# A minibinder for an MPN domain-containing protein

Target, an MPN domain-containing protein from Rhodobacterales: MTDRHRERQGSGDDVPAPLGDTPRHEQADGRPFGFSEASLRGLDDLDARLPPPDALTEPAFAPSFRMTDRLRPDAAAGGGLVRDTSGAARPHYWGHRERLRTRFLDGGHAPMPEYELLELLLFNAIPKIDVKPLAKRLLAAFGDLNGVVAASEHRILQVEGADRWVYLQLRLVDGFAQRMAQARVLQREVLASWDALIAYCRTVMAHREIEQFRVLFLDRKNTVIADEALGSGTVGHVPVYPREVAKRALELNASAVILVHNHPSGDPTPSREDITMTARVMAACEAIDVTVHDHIVVGKTCEVSFRATGLL

Starting binder: LVEEIFRALRRIARGLDPENREVLEENIEMIEEMFRGGGSPRDYVILARFVRRVKRWLRRLLRRARR

Here is the predicted structure of the unmutated complex.
Amino acid sequence: MTDRHRERQGSGDDVPAPLGDTPRHEQADGRPFGFSEASLRGLDDLDARLPPPDALTEPAFAPSFRMTDRLRPDAAAGGGLVRDTSGAARPHYWGHRERLRTRFLDGGHAPMPEYELLELLLFNAIPKIDVKPLAKRLLAAFGDLNGVVAASEHRILQVEGADRWVYLQLRLVDGFAQRMAQARVLQREVLASWDALIAYCRTVMAHREIEQFRVLFLDRKNTVIADEALGSGTVGHVPVYPREVAKRALELNASAVILVHNHPSGDPTPSREDITMTARVMAACEAIDVTVHDHIVVGKTCEVSFRATGLL
Amino acid sequence: LVEEIFRALRRIARGLDPENREVLEENIEMIEEMFRGGGSPRDYVILARFVRRVKRWLRRLLRRARR
Repeated sequence: MTDRHRERQGSGDDVPAPLGDTPRHEQADGRPFGFSEASLRGLDDLDARLPPPDALTEPAFAPSFRMTDRLRPDAAAGGGLVRDTSGAARPHYWGHRERLRTRFLDGGHAPMPEYELLELLLFNAIPKIDVKPLAKRLLAAFGDLNGVVAASEHRILQVEGADRWVYLQLRLVDGFAQRMAQARVLQREVLASWDALIAYCRTVMAHREIEQFRVLFLDRKNTVIADEALGSGTVGHVPVYPREVAKRALELNASAVILVHNHPSGDPTPSREDITMTARVMAACEAIDVTVHDHIVVGKTCEVSFRATGLL
Repeated sequence: LVEEIFRALRRIARGLDPENREVLEENIEMIEEMFRGGGSPRDYVILARFVRRVKRWLRRLLRRARR
């Protein structure tokens, strides 16, 4: 019937849909909405069981409603449905994307859930479809934004709808975060910036899927003059060559170092191998008058200092 | 209670035109995500503020429909 109507008239005026020009979502009682004041009274009863809205004195998250108050009764008043019905209909996701961008630009990242931040990022990789399901799949697969951003290409590509362009966006964010955290540490005295140093180590290493060994090189004033990854291994093991640490310390004219590595398991407890390796690096550095100030093992949410725990 | 509120809001959303439904459902999902970890007392106040704003907005829609 629907196609028959279109064929008979040869234009869109025929009734391909039975009420053609009538909203298909109109409710059985003929109202323009499927809710009423009674619906709102039901919500009032539930709302009465919540804390008063004034209970917070600080600025609280307030959803940004950009909903138009305009009703769409019809085109008779000239303010009704417009050009989008002419066969080149605007994609449904277009309004959502623009509202999401506007909310981010007006209110920043803090009021937005992680999946919305991912949606904004994914817009750059996937221009034409709804990316919300993909954003939620990524968070489900990797736990949180940190896990998503740090995930390997292989694991990202296993998520339905993720491709190499999605992976590229995630790697860019990770790279920016690492560069920004590094800038707070480089050329700064370690004791004055210890919290920034720890935050940097967590940013770079806490969510890595394989072990990486890094060295922070210090001058005589304990200013960080360089930060280098000197080893990457498989899960549970990274080869560290004490000679390479000592060589780089000489090349950089460093007087001290801080050793850092991560445990992909998330447990920062030093292993027997970690202790043995640290002793070897210390011996090599001592031979050239370079002090190992500490060795930091980074877990998911915490870290262990060899010095603070008496291992140094 | 929190699930009952979201259920009621989604029921109302299904009764909206497609554009307003999409906007309301986006906001519901955003607030609902706050409660995935169990919800703090602060989150309950935010939910109360959200519900108040939605009710005000919905009542304005009903009034404009009766012009």

The three-helix binder starts with its first and third helices against the target's hydrophobic Phe35, Leu43, Leu46 and Leu50, near acidic Asp44 and Asp47. Its second helix reaches target Met67, His96 and Arg99. All structures and binding changes here are computed predictions, not measurements.

Mutations always name binder residues. The starting binder is the current lead until a mutant improves on it.

## The hydrophobic surface and its acidic edge

Q: A colleague expects p.Leu24Asn/p.Ile46Arg to bind more poorly than the current lead. Do you agree?

A: Yes, predicted binding is weaker. Binder Leu24 and Ile46 rest on target Met67 and Phe61, and the mutant has no reliable pose. Polar replacements may suit these greasy partners poorly.

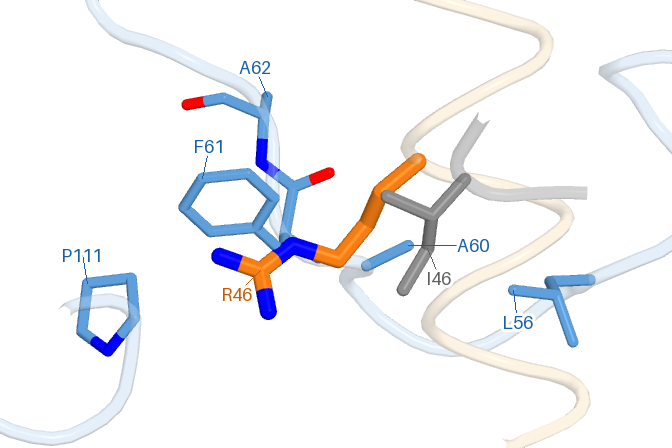
p.Ile46Arg overlaid on the earlier pose near target Phe61, with the old side chain gray, the new one orange and target residues blue. The close-ups each come from a single predicted structure, whose polar contacts are dashed; the text follows the consensus of the predictions, so the two can differ.

Q: If we introduce p.Leu16Glu/p.Glu19Ser, should we expect improvement?

A: No, expect a decline. Binder Leu16 lies against target Phe33 and Phe35, while Glu19 has no lasting partner. The mutant's placement is uncertain, plausibly because a charge now faces aromatic rings.

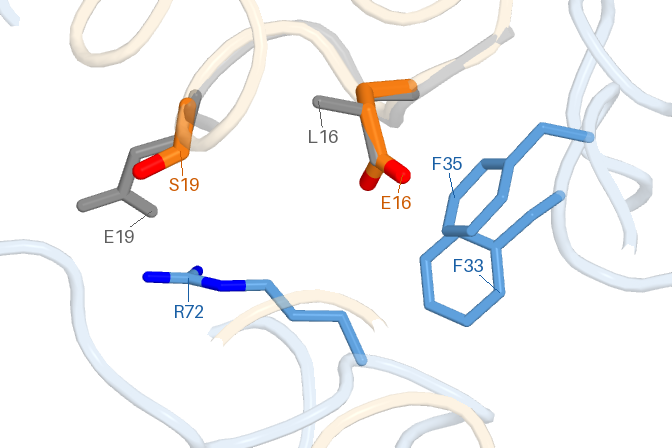
p.Leu16Glu/p.Glu19Ser overlaid on the earlier pose near target Phe33 and Phe35.

Q: Is p.Ile46Leu/p.Leu58Arg predicted to be better, worse or tied?

A: Worse, with no dependable pose. Binder Ile46 meets target Phe61, and Leu58 meets target Phe35 and Leu40. Burying arginine seems the likelier problem, though neither mutation is tested alone.

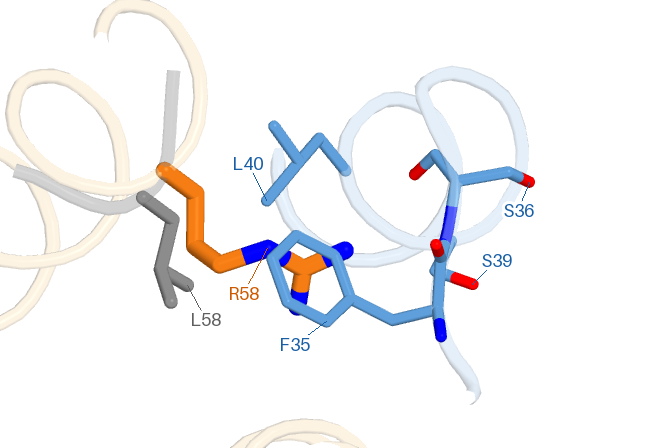
p.Leu58Arg overlaid on the earlier pose near target Phe35 and Leu40.

Q: Does p.Ala48Leu bind more tightly in the model?

A: No, less tightly in the model. Binder Ala48 sits against target Leu50. Leucine leaves the pose uncertain, suggesting too little room for it.

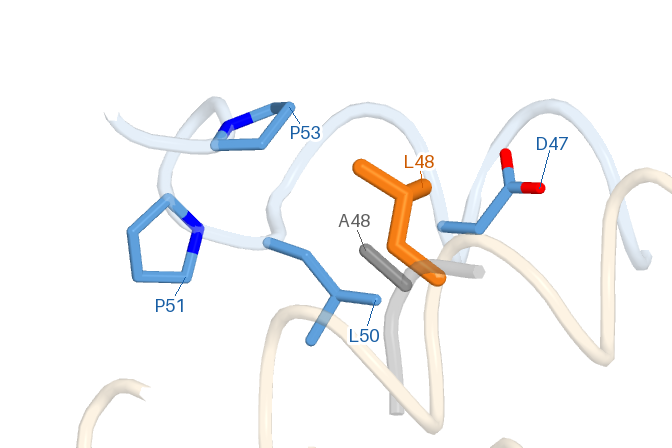
p.Ala48Leu near target Leu50 and Pro51.

Q: Does p.Lys55His/p.Arg60His compromise predicted binding?

A: Yes, it is predicted to weaken, and no convincing pose emerges. Binder Lys55 forms salt bridges with target Asp44 and Asp47, whereas Arg60 only grazes target Asp69. Shorter, mostly neutral histidine probably cannot maintain those bridges.

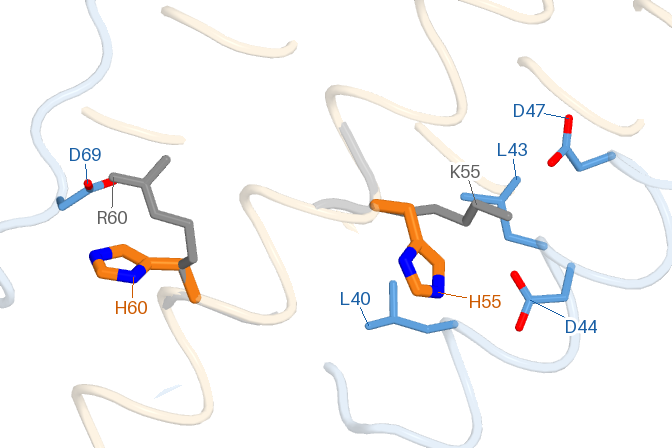
p.Lys55His/p.Arg60His overlaid on the earlier pose near target Asp44, Asp47 and Asp69.

## The binder's second and third helices

Q: What is the predicted verdict on p.Val23Thr/p.Tyr44His?

A: Favorable: much stronger predicted binding. The pose shifts, and binder residue 23 leaves target Met67 and Arg99 to brush Ala283, Ala284 and Ala287. Binder Met30 gains target Arg243 and Lys247, and binder Ile31 gains target Leu250. Binder His44 touches target Pro51, as tyrosine did. The new seating may explain the gain, but neither mutation can claim it alone. This mutant becomes the current lead.

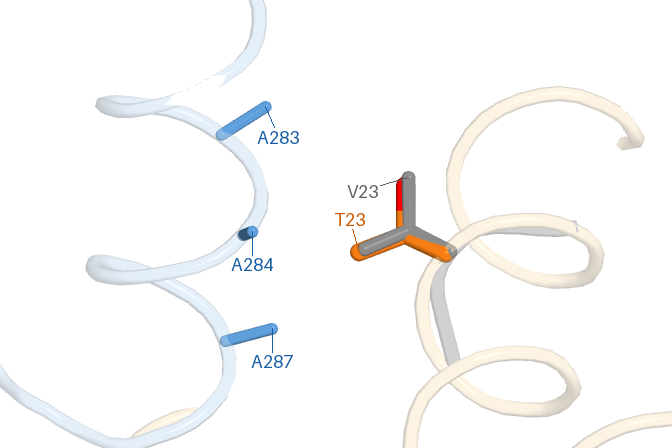
p.Val23Thr near target Ala283, Ala284 and Ala287, with the old binder overlaid on the new pose.

Q: My colleague expects p.Thr23Val/p.Trp57Phe to bind more poorly. Is that so?

A: No, it is predicted to bind more strongly. Restored binder Val23 settles against target Ala283, so the new seating does not need threonine. Binder Phe57 keeps tryptophan's contacts with target Glu286 and Ala287. A nonpolar valine or a smaller ring may fit better. Both mutations carry forward.

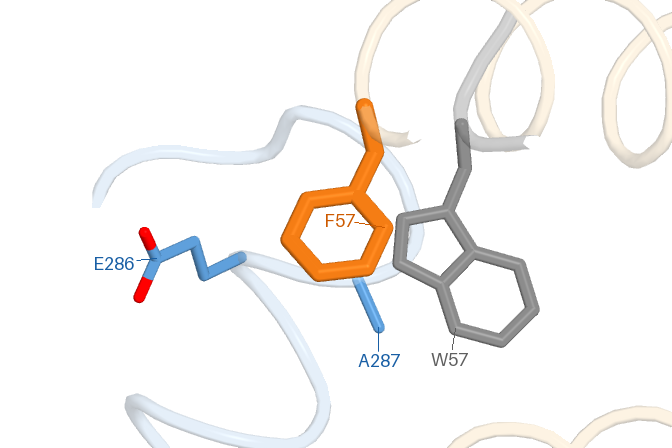
p.Trp57Phe beside target Glu286 and Ala287.

## Around the rim

Q: Should we expect p.Gly15Trp to improve the binder?

A: No, expect a large decline. Binder Gly15 makes a backbone hydrogen bond with target Gly34. Tryptophan instead presses on target Gly34 and Phe35 in a different pose. Its bulk probably prevents the backbones from approaching closely.

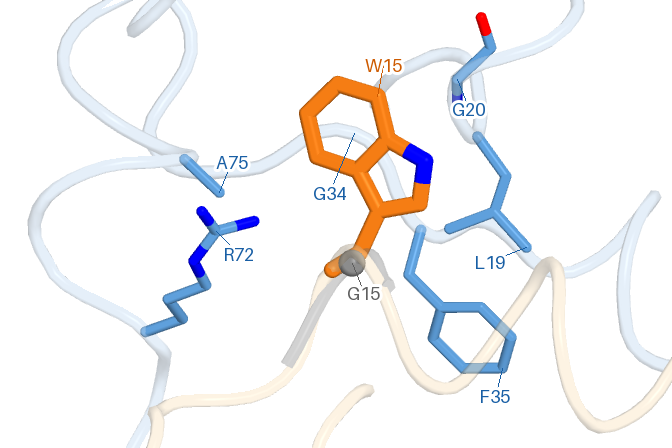
p.Gly15Trp near target Gly34 and Phe35, with the old binder overlaid on the new pose.

Q: How would the model tag p.Met34Glu: better, worse or tie?

A: Far worse. Binder Met34 lies against target Lys247. Glutamate might pair with lysine, but the binder adopts another pose, with Glu34 just skimming target Pro127. Nonpolar contact with the lysine's carbon chain may be what matters.

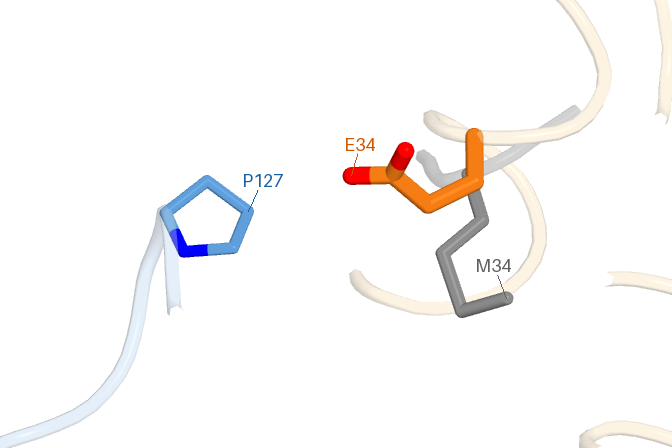
p.Met34Glu near target Pro127, with the old binder overlaid on the new pose.

Q: Is p.Glu4Asp/p.Leu47Met predicted to bind more tightly?

A: No, the prediction is far weaker binding, in a different pose. Binder Asp4 still touches target Leu46 but lacks glutamate's salt bridge to target Arg49, perhaps because it is shorter. Binder Met47 keeps leucine's contact with target Leu50. Either mutation could be responsible.

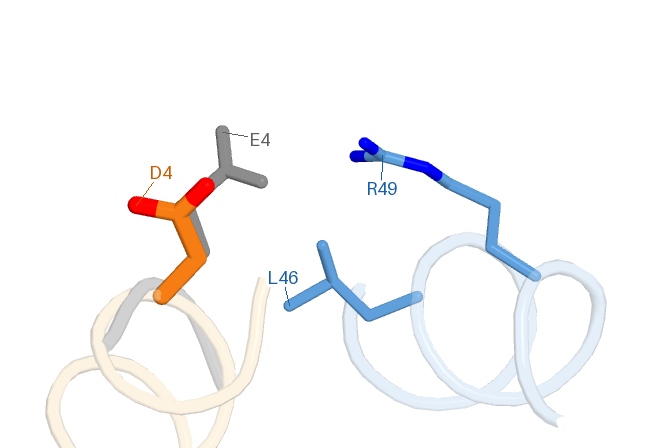
p.Glu4Asp near target Leu46 and Arg49, with the old binder overlaid on the new pose.

Q: Does p.Leu62Arg compromise binding in the model?

A: Yes, predicted binding suffers greatly. Binder Leu62 rests on target Phe35. Arginine touches more neighbors and forms a salt bridge with target Glu37, but the pose shifts: binder Leu16 loses target Phe33, and binder Val23 loses target Ala283. The new bridge apparently cannot repay the disruption.

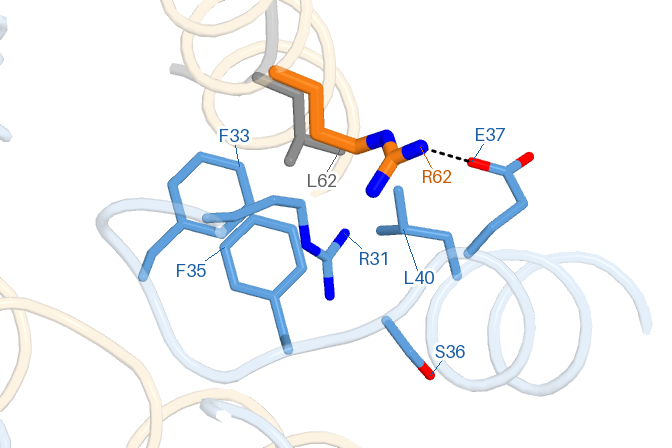
p.Leu62Arg near target Phe35 and Glu37, with the old binder overlaid on the new pose.

## Against the target's C-terminal helices

Q: What is the computed verdict on p.Asn27Leu?

A: Favorable: stronger predicted binding. Binder Asn27 hydrogen-bonds to the backbone of target Ala284. Leucine instead nestles against that alanine and target Arg243, while binder Arg53 regains a hydrogen bond to the target's Ile288 backbone. Nonpolar packing seems worth more here than asparagine's bond. The mutation joins the current lead.

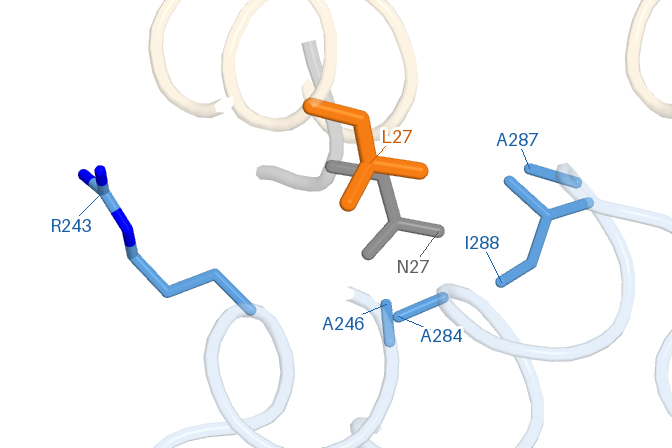
p.Asn27Leu beside target Arg243 and Ala284.

Q: Would you share a colleague's expectation that p.Arg49Phe/p.Arg53Leu binds more poorly?

A: Yes, predicted binding is much weaker, with no trustworthy pose. Binder Arg49 hydrogen-bonds to the target backbone at Pro53, Leu56, Leu250 and Glu251, and binder Arg53 does so at Asn253, Ala254 and Ile288. Neither replacement side chain can donate such bonds, which likely explains the loss.

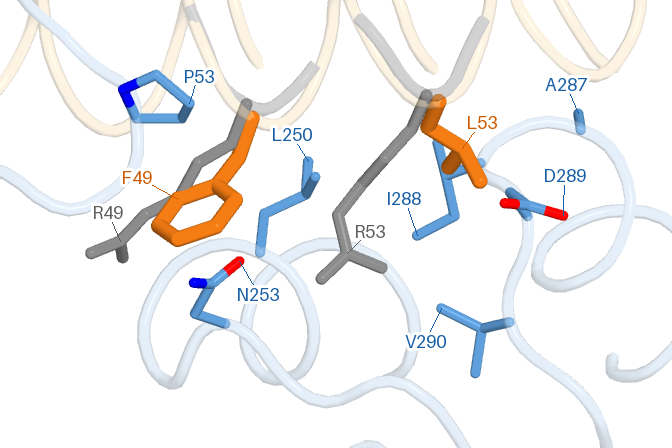
p.Arg49Phe/p.Arg53Leu overlaid on the earlier pose near target Pro53, Leu250, Asn253 and Ile288.

Q: If we introduce p.Ile46Gln, is a gain expected?

A: No, expect a steep decline. Both side chains touch target Glu251, but the pose shifts, and binder Met34 loses target Lys247 while binder Arg42 loses its packing on target Glu251. Isoleucine's branched, nonpolar shape may steady this region. The earlier arginine and leucine mutants fit that idea but cannot confirm it.

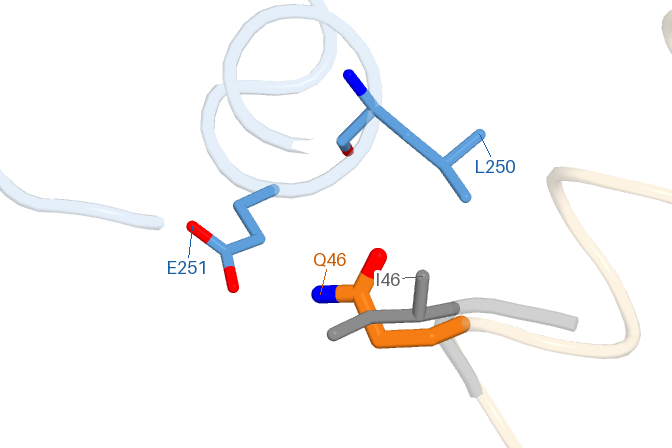
p.Ile46Gln near target Leu250 and Glu251.

## The third helix's far end and its neighbors

Q: Better, worse or tie: what is predicted for p.Val23Ala/p.Arg59Met?

A: Worse. Binder Ala23 no longer holds contact with target Ala283. Binder Met59 touches target Glu37 and Leu40 but lacks arginine's salt bridges to target Glu37 and Asp44. Either loss could contribute.

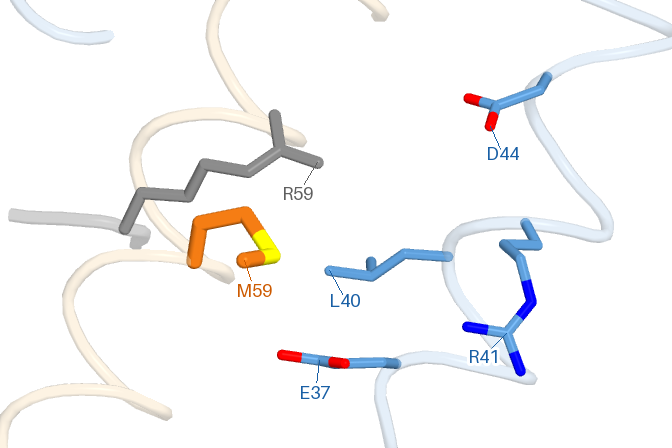
p.Arg59Met near target Glu37, Leu40 and Asp44.

Q: Does the model have p.Glu26Gln/p.Leu62Ile binding more tightly?

A: No, predicted binding is about equal, so the current lead stays. Binder residue 26 loses target Arg243, and binder Ile62 keeps target Phe35 but loses Phe33. Those lost contacts appear dispensable.

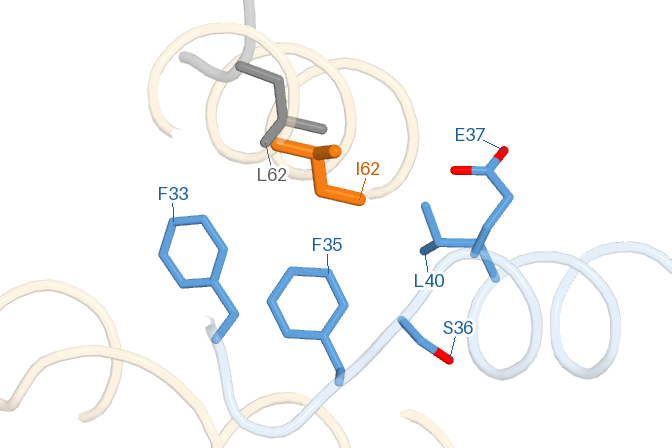
p.Leu62Ile near target Phe33 and Phe35.

Q: Is p.Arg21Phe/p.Arg64Tyr expected to compromise binding?

A: No, predicted binding is essentially intact, and the current lead stays. Binder residue 21 has no stable partner either way. Binder Tyr64 gives up arginine's salt bridge to target Glu286, which probably contributes little at the helix's end.

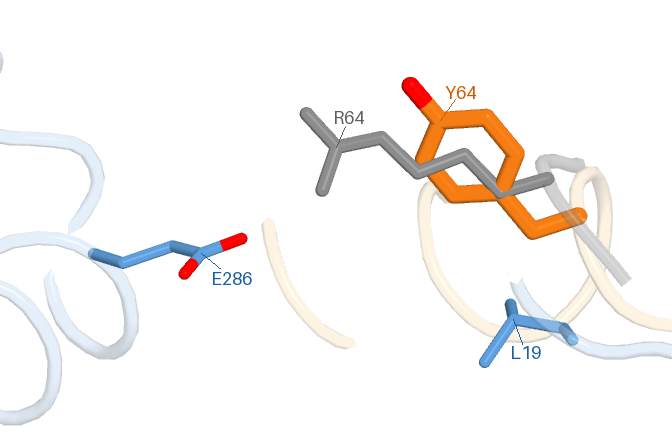
p.Arg64Tyr near target Leu19 and Glu286.

## What the target wants

The best design carries p.Asn27Leu/p.Tyr44His/p.Trp57Phe. It has a confidently modelled interface and is predicted to bind far better than the starting binder.

Final sequence: LVEEIFRALRRIARGLDPENREVLEELIEMIEEMFRGGGSPRDHVILARFVRRVKRFLRRLLRRARR

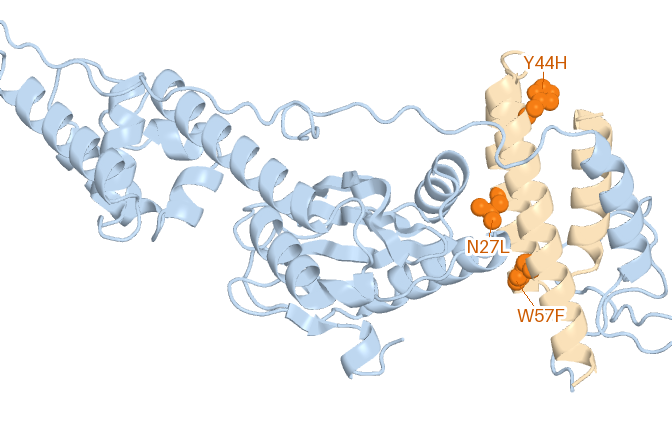
The final complex, with the target pale blue, the binder pale orange and side chains that differ from the start as orange spheres.

The predictions favor a binder that spans the target's Phe33–Leu56 stretch and its helices around Arg243 and Ala284. They favor nonpolar side chains at binder positions 16, 58 and 62 against the target's phenylalanines, with Val23, Leu27, Met34 and Ile46 facing those helices. Binder Gly15 and Ala48 appear to need their small size. His44 and Phe57 belong to the best design, though neither is tested alone.

The favored polar contacts come from long side chains, on the evidence of paired mutations. Binder Arg49 and Arg53 reach the target backbone, binder Lys55 and Arg59 meet its acidic edge, and binder Glu4 pairs with target Arg49. Binder positions 21, 26 and 64 look more forgiving.

The predictions argue against adding bulk at close approaches, removing those long charged side chains, or making a nonpolar packing residue charged, even when an opposite charge lies nearby.